The starting design is an 84-residue minibinder that lays two helices against a DUF4440 domain-containing protein from Alphaproteobacteria.

Target sequence: MSKSVALLASALLGLSVLPASPALAADPAPAVGDLPSAGGAAVAEFRRQVDALYRMKEAAFARDDADTIVDRFYTRDAITFGPEGKPVIGREAFRDEYRNVVKIANVKVEPVATHVGTDAAWEWVNFRAFPKDKTQKPFTFIMLFVFAKKDGHWISGGDAYTVGEFPKAG

Starting design: GDKELRKRVKKFLKSVDEDDDDDLDDDFPDDVDDDDPDEYMVKQLVEFIKKFLKYGKKTGKENYVNKFGKMLIRALKEIAKDLD

Binder helix 2 sets M41, L45 and F48 against target W124, and F52 against target I79, F81 and P87. Helix 3 places F68 on the target's strands and reaches target W122 with A75, E78 and I79.

All structures and binding effects here are computed rather than measured, and may be mistaken. Each mutant is made from, and compared with, the best design so far, called the template. Replaced residues always belong to the binder, and the residues they touch to the target.

## Both ends of helix 3

Y64 rests on target L24, and E78 on target L35, H115 and W122. What follows from Y64->V and E78->H?

Predicted affinity is about the same, so the template stays. V64 meets target I89, and H78 hydrogen-bonds to target H115. Binder K81 gains a salt bridge to target D34, while binder R74 loses its hydrogen bond to that residue's backbone. Gains and losses may simply cancel.

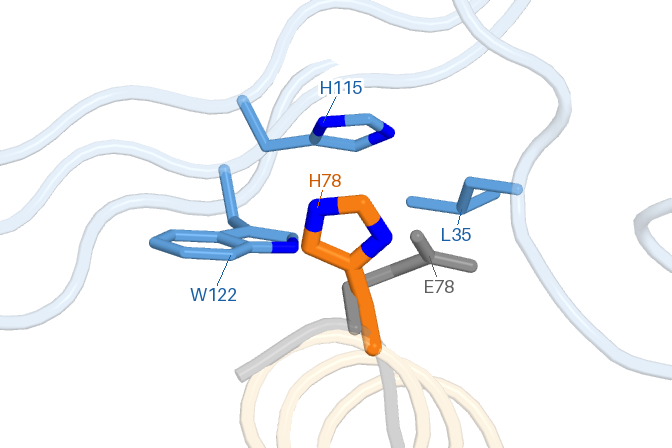
E78->H beside target L35, H115 and W122, with the old side chain gray, the new one orange and target residues blue. These views use one predicted model apiece and draw its polar contacts as dashes; the discussion ignores those that don't recur across predictions.

## Aromatics to charges

Y40 covers target I142 and F166, F48 lies across target W124 and A160 to T162, and Y64 touches target L24. How do Y40->E, F48->K and Y64->D fare?

Predicted affinity is far lower, and no reliable bound arrangement emerges. Charged groups are costly to strip of water, so they probably suit these largely nonpolar surfaces poorly.

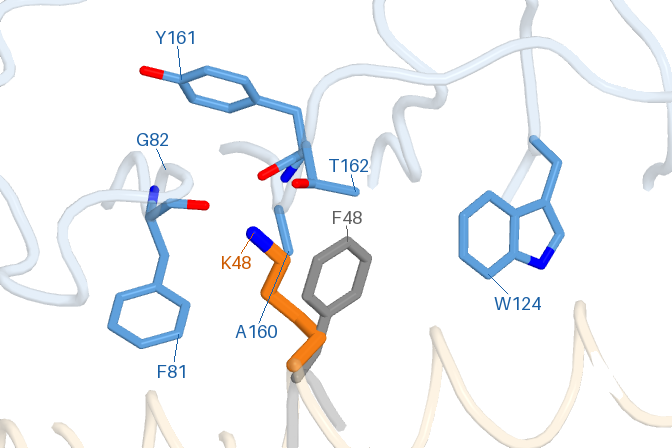
F48->K overlaid on the template's pose, with target F81, W124 and Y161.

## Positions 48 and 64

With F48 on target W124 and A160 to T162, and Y64 on target L24, what do F48->W and Y64->K bring?

They bring a predicted gain, and this mutant becomes the template. W48 keeps the old contacts and adds target F81 and L144, while K64 only grazes target I79. Binder V65 now meets target I79 and I89, and the backbone of binder M71 hydrogen-bonds to target W122. The larger ring plausibly fills its site better, though the two replacements cannot be credited separately.

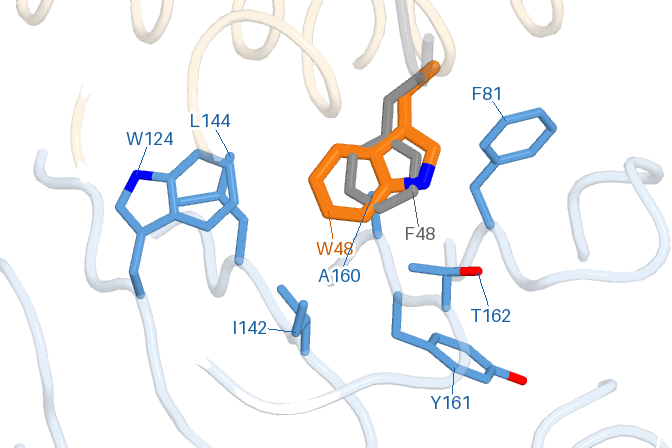
F48->W among target F81, W124, L144 and Y161.

## Positions 45, 52 and 68

L45 touches target W124, F52 sits on target I79, F81 and P87, and F68 lies against target I79, V146, G158 and D159. What is the effect of L45->V, F52->N and F68->M?

Predicted affinity decreases. V45 still reaches target W124, but N52 keeps only target F81, and M68 moves to target I79, T80 and F81. The binder shifts, and its V65 loses both partners. The two phenylalanines may have been holding the helices in place.

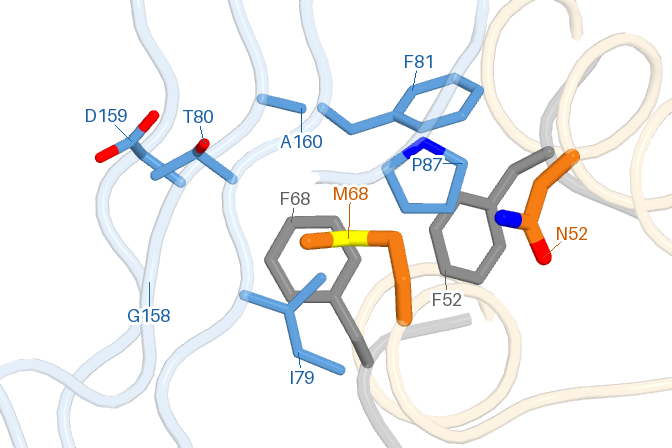
F68->M and F52->N near target I79, F81 and P87.

## Positions 41, 74 and 82

M41 contacts target A113, W124 and F166, R74 now leans on target W122, and D82 skims target H115. Where do M41->V, R74->L and D82->S lead?

The predicted loss is large. The binder moves, V41 falls short of target A113, L74 turns to target G33 and L35, and S82 has no lasting partner. The backbone hydrogen bond from binder M71 also goes. Valine may be too short at 41, but the other replacements could contribute.

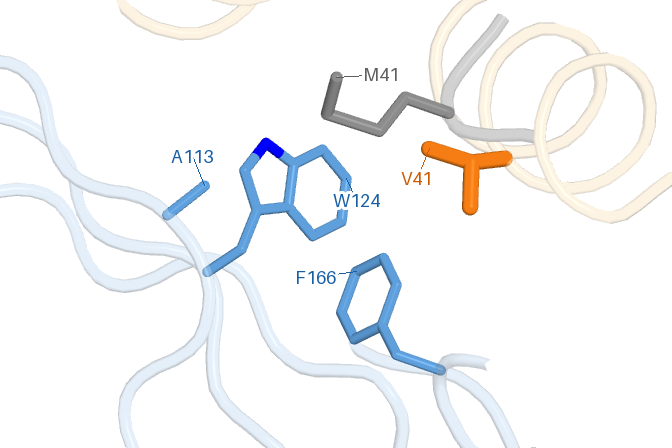
M41->V with target A113, W124 and F166.

## Along helix 3

R74 lies on target W122, while A80 makes no consistent contact. Do R74->Q and A80->V make a difference?

Predicted affinity hardly changes, and the template is kept. Q74 stays on target W122 and hydrogen-bonds to the backbone of target G33, while V80 remains off the interface. A positive charge at 74 seems dispensable.

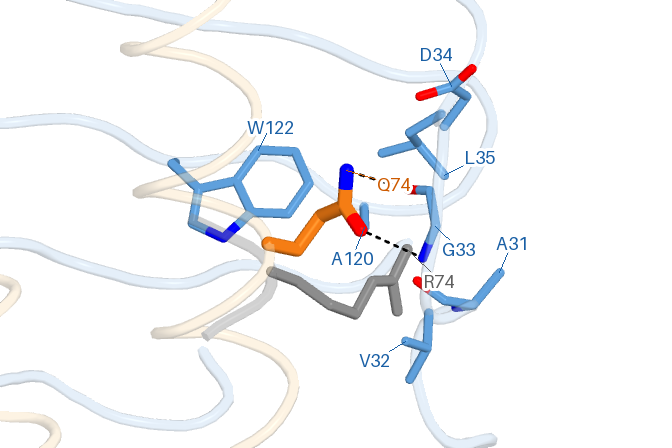
R74->Q near target G33, D34, L35 and W122.

## Facing target P87

F52 covers target I79, F81 and P87, and Y55 rests on target K86 and P87. What happens with F52->K and Y55->H?

The pair is predicted to weaken binding greatly, and the binder cannot be placed with confidence. Lysine would bring a charge into a hydrophobic patch, and histidine offers proline a smaller ring to lie against. Either could be responsible.

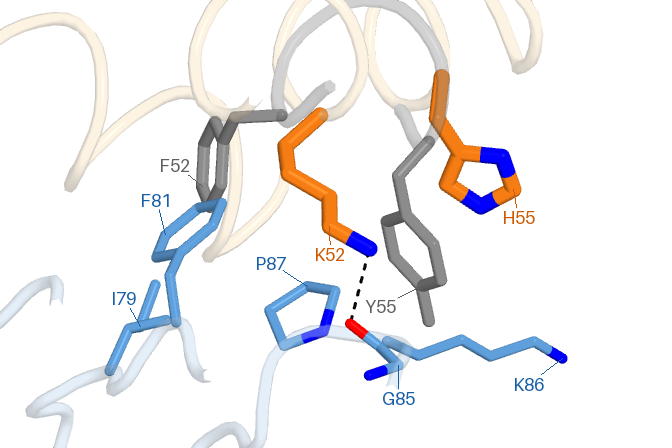
F52->K and Y55->H with target I79, F81, K86 and P87.

## Keeping the charges

D35, in a binder loop, brushes target P167, and K51 lies on target F81. How does the design respond to D35->E and K51->R?

Predicted affinity is essentially level, leaving the template in place. E35 just reaches target K168. R51 keeps target F81 and adds a hydrogen bond to the backbone of target G82. Such a bond may be worth little where water can supply the same thing.

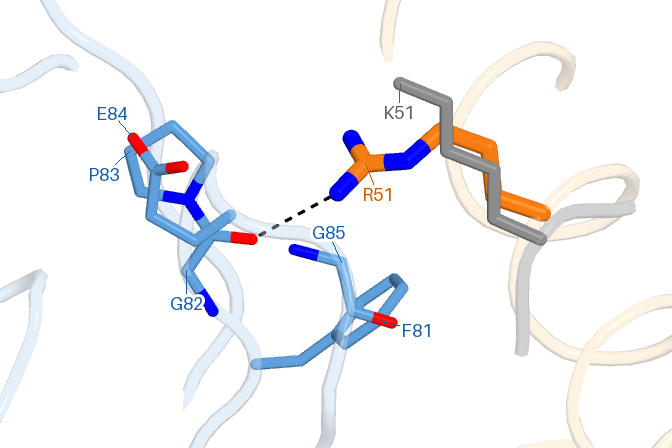
R51, from the replacement K51->R, beside target F81, G82 and P83.

## Positions 65, 74 and 75

V65 touches target I79 and I89, while R74 and A75 both meet target W122. What comes of V65->D, R74->Q and A75->G?

Predicted affinity is much lower, with no dependable model of the complex. Since Q74 was tolerated earlier, suspicion falls on the other two. Aspartate would face two isoleucines, and glycine removes a contacting methyl group and tends to loosen a helix.

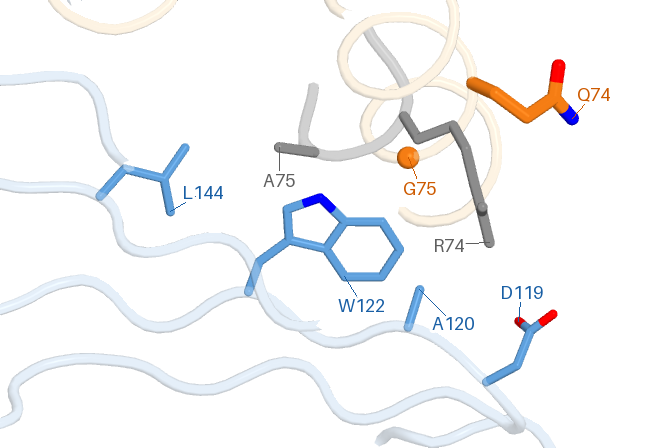
R74->Q and A75->G overlaid on the template's pose, with target A120, W122 and L144.

## Positions 34, 74 and 78

Binder D34 grazes target P167, R74 contacts target W122, and E78 contacts target H115 and W122. What do D34->E, R74->Q and E78->D do together?

Predicted affinity increases, and all three are carried into a new template. E34 remains peripheral, and Q74 settles on target D34 and L35. D78 keeps both partners and hydrogen-bonds to target W122, while binder M71 loses its own bond there. Binder F68 adds target F81, and binder I79 regains target W122. The shorter acid may be well placed for the tryptophan's ring NH, although no mutant isolates it.

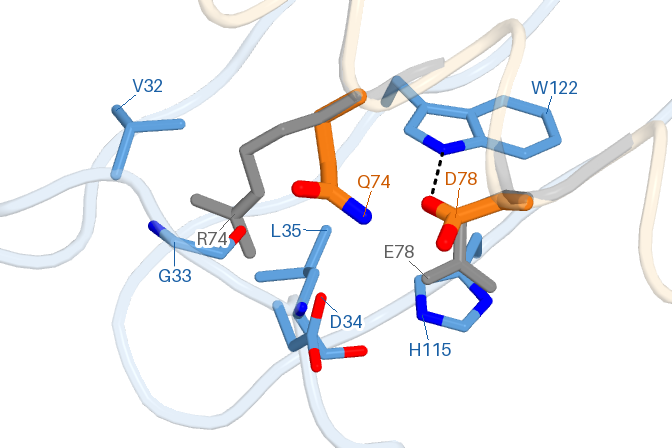
R74->Q and E78->D, with the earlier binder overlaid on the mutant's pose, near target D34, L35, H115 and W122.

## Positions 67 and 75

K67 touches target A29 and forms a salt bridge with target D77, and A75 sits against target W122. How does the interface take K67->A and A75->L?

Predicted affinity decreases sharply. A67 keeps target A29 but cannot form the bridge. L75 reaches target W122, W124 and L144, yet binder W48 loses target T162, and binder D78 comes close to the like-charged target D34. The missing bridge, crowding by leucine, or both may outweigh the added contacts.

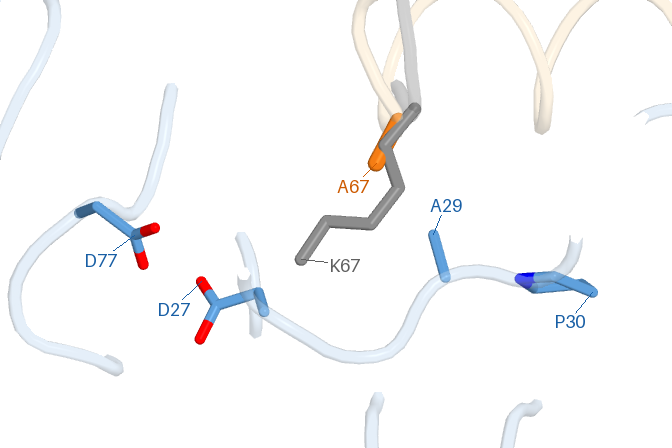
K67->A with target D27, A29 and D77.

## Positions 45, 68 and 78

L45 meets target W124, F68 nestles among target I79, F81, V146 and G158 to A160, and D78 hydrogen-bonds to target W122. What results from L45->K, F68->Y and D78->S?

There is a large predicted loss, and the binder's placement becomes uncertain. Lysine puts a charge on a nonpolar contact, tyrosine may bury a hydroxyl without a partner, and serine removes the carboxylate. Their separate effects are unknown.

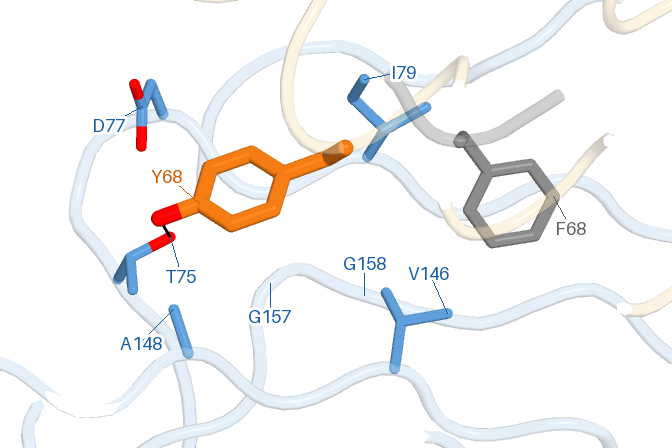
F68->Y near target D77, I79, V146 and G158.

## Positions 45, 64 and 78

L45 rests on target W124, K64 lightly touches target P22, I79 and I89, and D78 engages target H115 and W122. What about L45->A, K64->Y and D78->P?

These are predicted to weaken binding substantially. A45 still meets target W124, and Y64 lies on target I89, while binder V65 loses both isoleucines. P78 only skims target H115. Proline cannot make the side-chain hydrogen bond and may distort the helix, while alanine offers less surface than leucine.

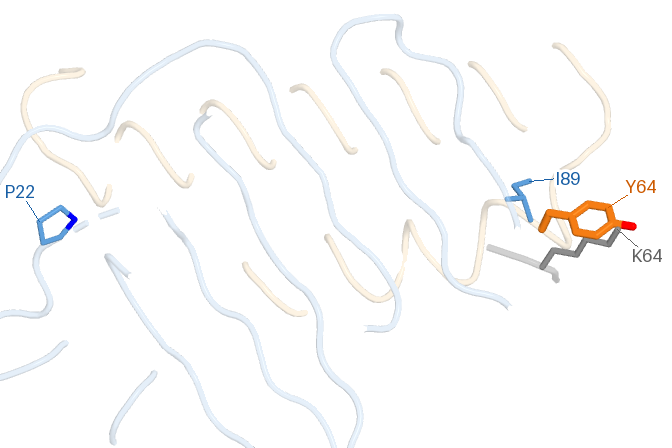
K64->Y beside target P22 and I89.

## Positions 55, 67 and 74

Y55 lies on target K86 and P87, K67 pairs with target D77, and Q74 touches target D34 and L35. How do Y55->R, K67->Q and Q74->S compare?

Predicted affinity is lower. R55 retains only target P87, and Q67 gives up the salt bridge for glancing contact with target D119 and A120. S74 hydrogen-bonds to target W122 and the backbone of target G33, but the binder shifts and its V65 again loses its partners. The new bonds apparently do not repay those losses.

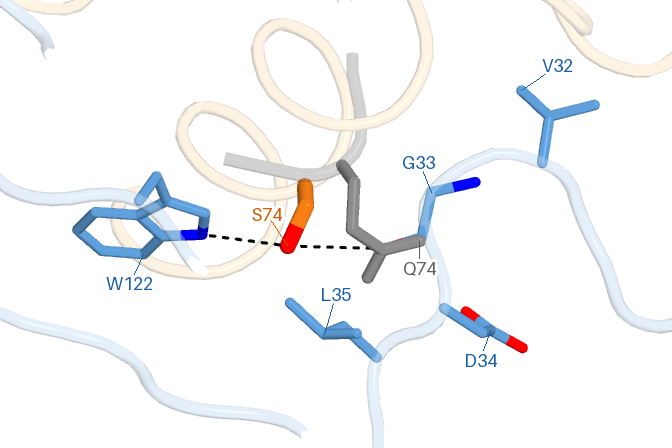
Q74->S near target G33, D34, L35 and W122.

## Positions 41, 48 and 78

M41 spans target A113, W124 and F166, W48 spans target F81, W124 and A160 to T162, and D78 bonds to target W122. What is the outcome of M41->A, W48->F and D78->E?

A steep predicted loss follows. A41 misses target A113, F48 misses target F81, and E78 hydrogen-bonds to target H115 instead of W122. Two replacements restore starting residues and may undo earlier gains, while alanine probably leaves the site at 41 underfilled.

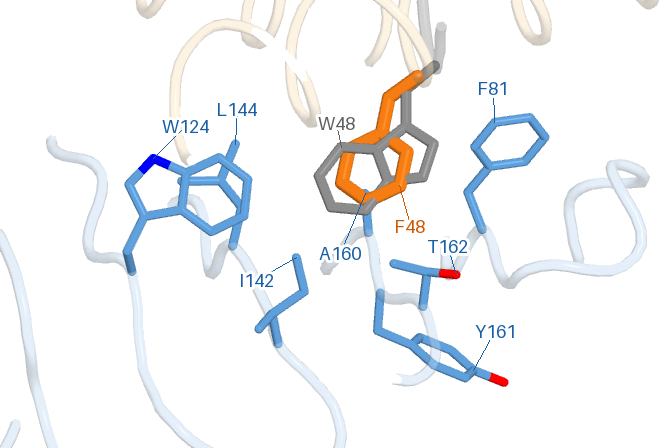
W48->F among target F81, W124, L144 and Y161.

## Positions 41, 71 and 78

M41 lies against target A113, W124 and F166, M71 against target A120 and V146, and D78 against target H115 and W122. What do M41->E, M71->A and D78->G yield?

Predicted affinity drops a long way, and no convincing bound structure appears. Glutamate would face nonpolar residues, while alanine and glycine strip helix 3 of contact surface, so both helices probably suffer.

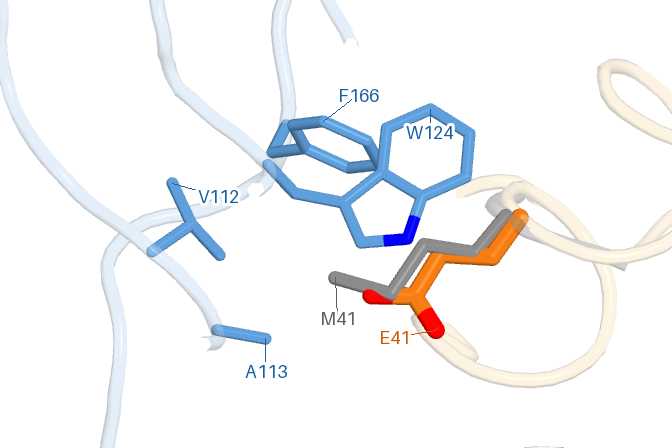
M41->E with target V112, A113, W124 and F166.

## What this target wants

The best design carries D34->E, F48->W, Y64->K, R74->Q and E78->D. Its predicted affinity is higher than the starting design's, and its interface is modelled with confidence.

Final design: GDKELRKRVKKFLKSVDEDDDDDLDDDFPDDVDEDDPDEYMVKQLVEWIKKFLKYGKKTGKENKVNKFGKMLIQALKDIAKDLD

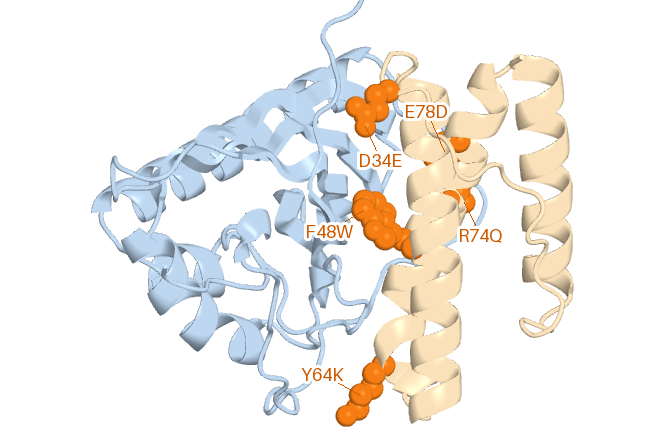
The final complex, with the target pale blue, the binder pale orange and side chains that differ from the start as orange spheres.

Replacements always came in groups, so preferences at single positions are inferences. The predictions favor a broad hydrophobic face on binder helix 2: Y40, M41, L45 and a large aromatic, preferably tryptophan, at 48 around target W124, I142 and F166, then F52 and Y55 over target F81 and P87. On helix 3, they favor nonpolar V65, F68 and M71 against target I79, I89 and V146, with a small alanine at 75 beside target W122.

The favored polar residues are lysine at 67, for target D77, and aspartate at 78, for target W122. Binder positions 51 and 74 accept some polar alternatives, though an extra hydrogen bond does not guarantee a predicted gain. The predictions argue against putting charges on the hydrophobic face, shrinking its side chains, or placing glycine or proline in helix 3.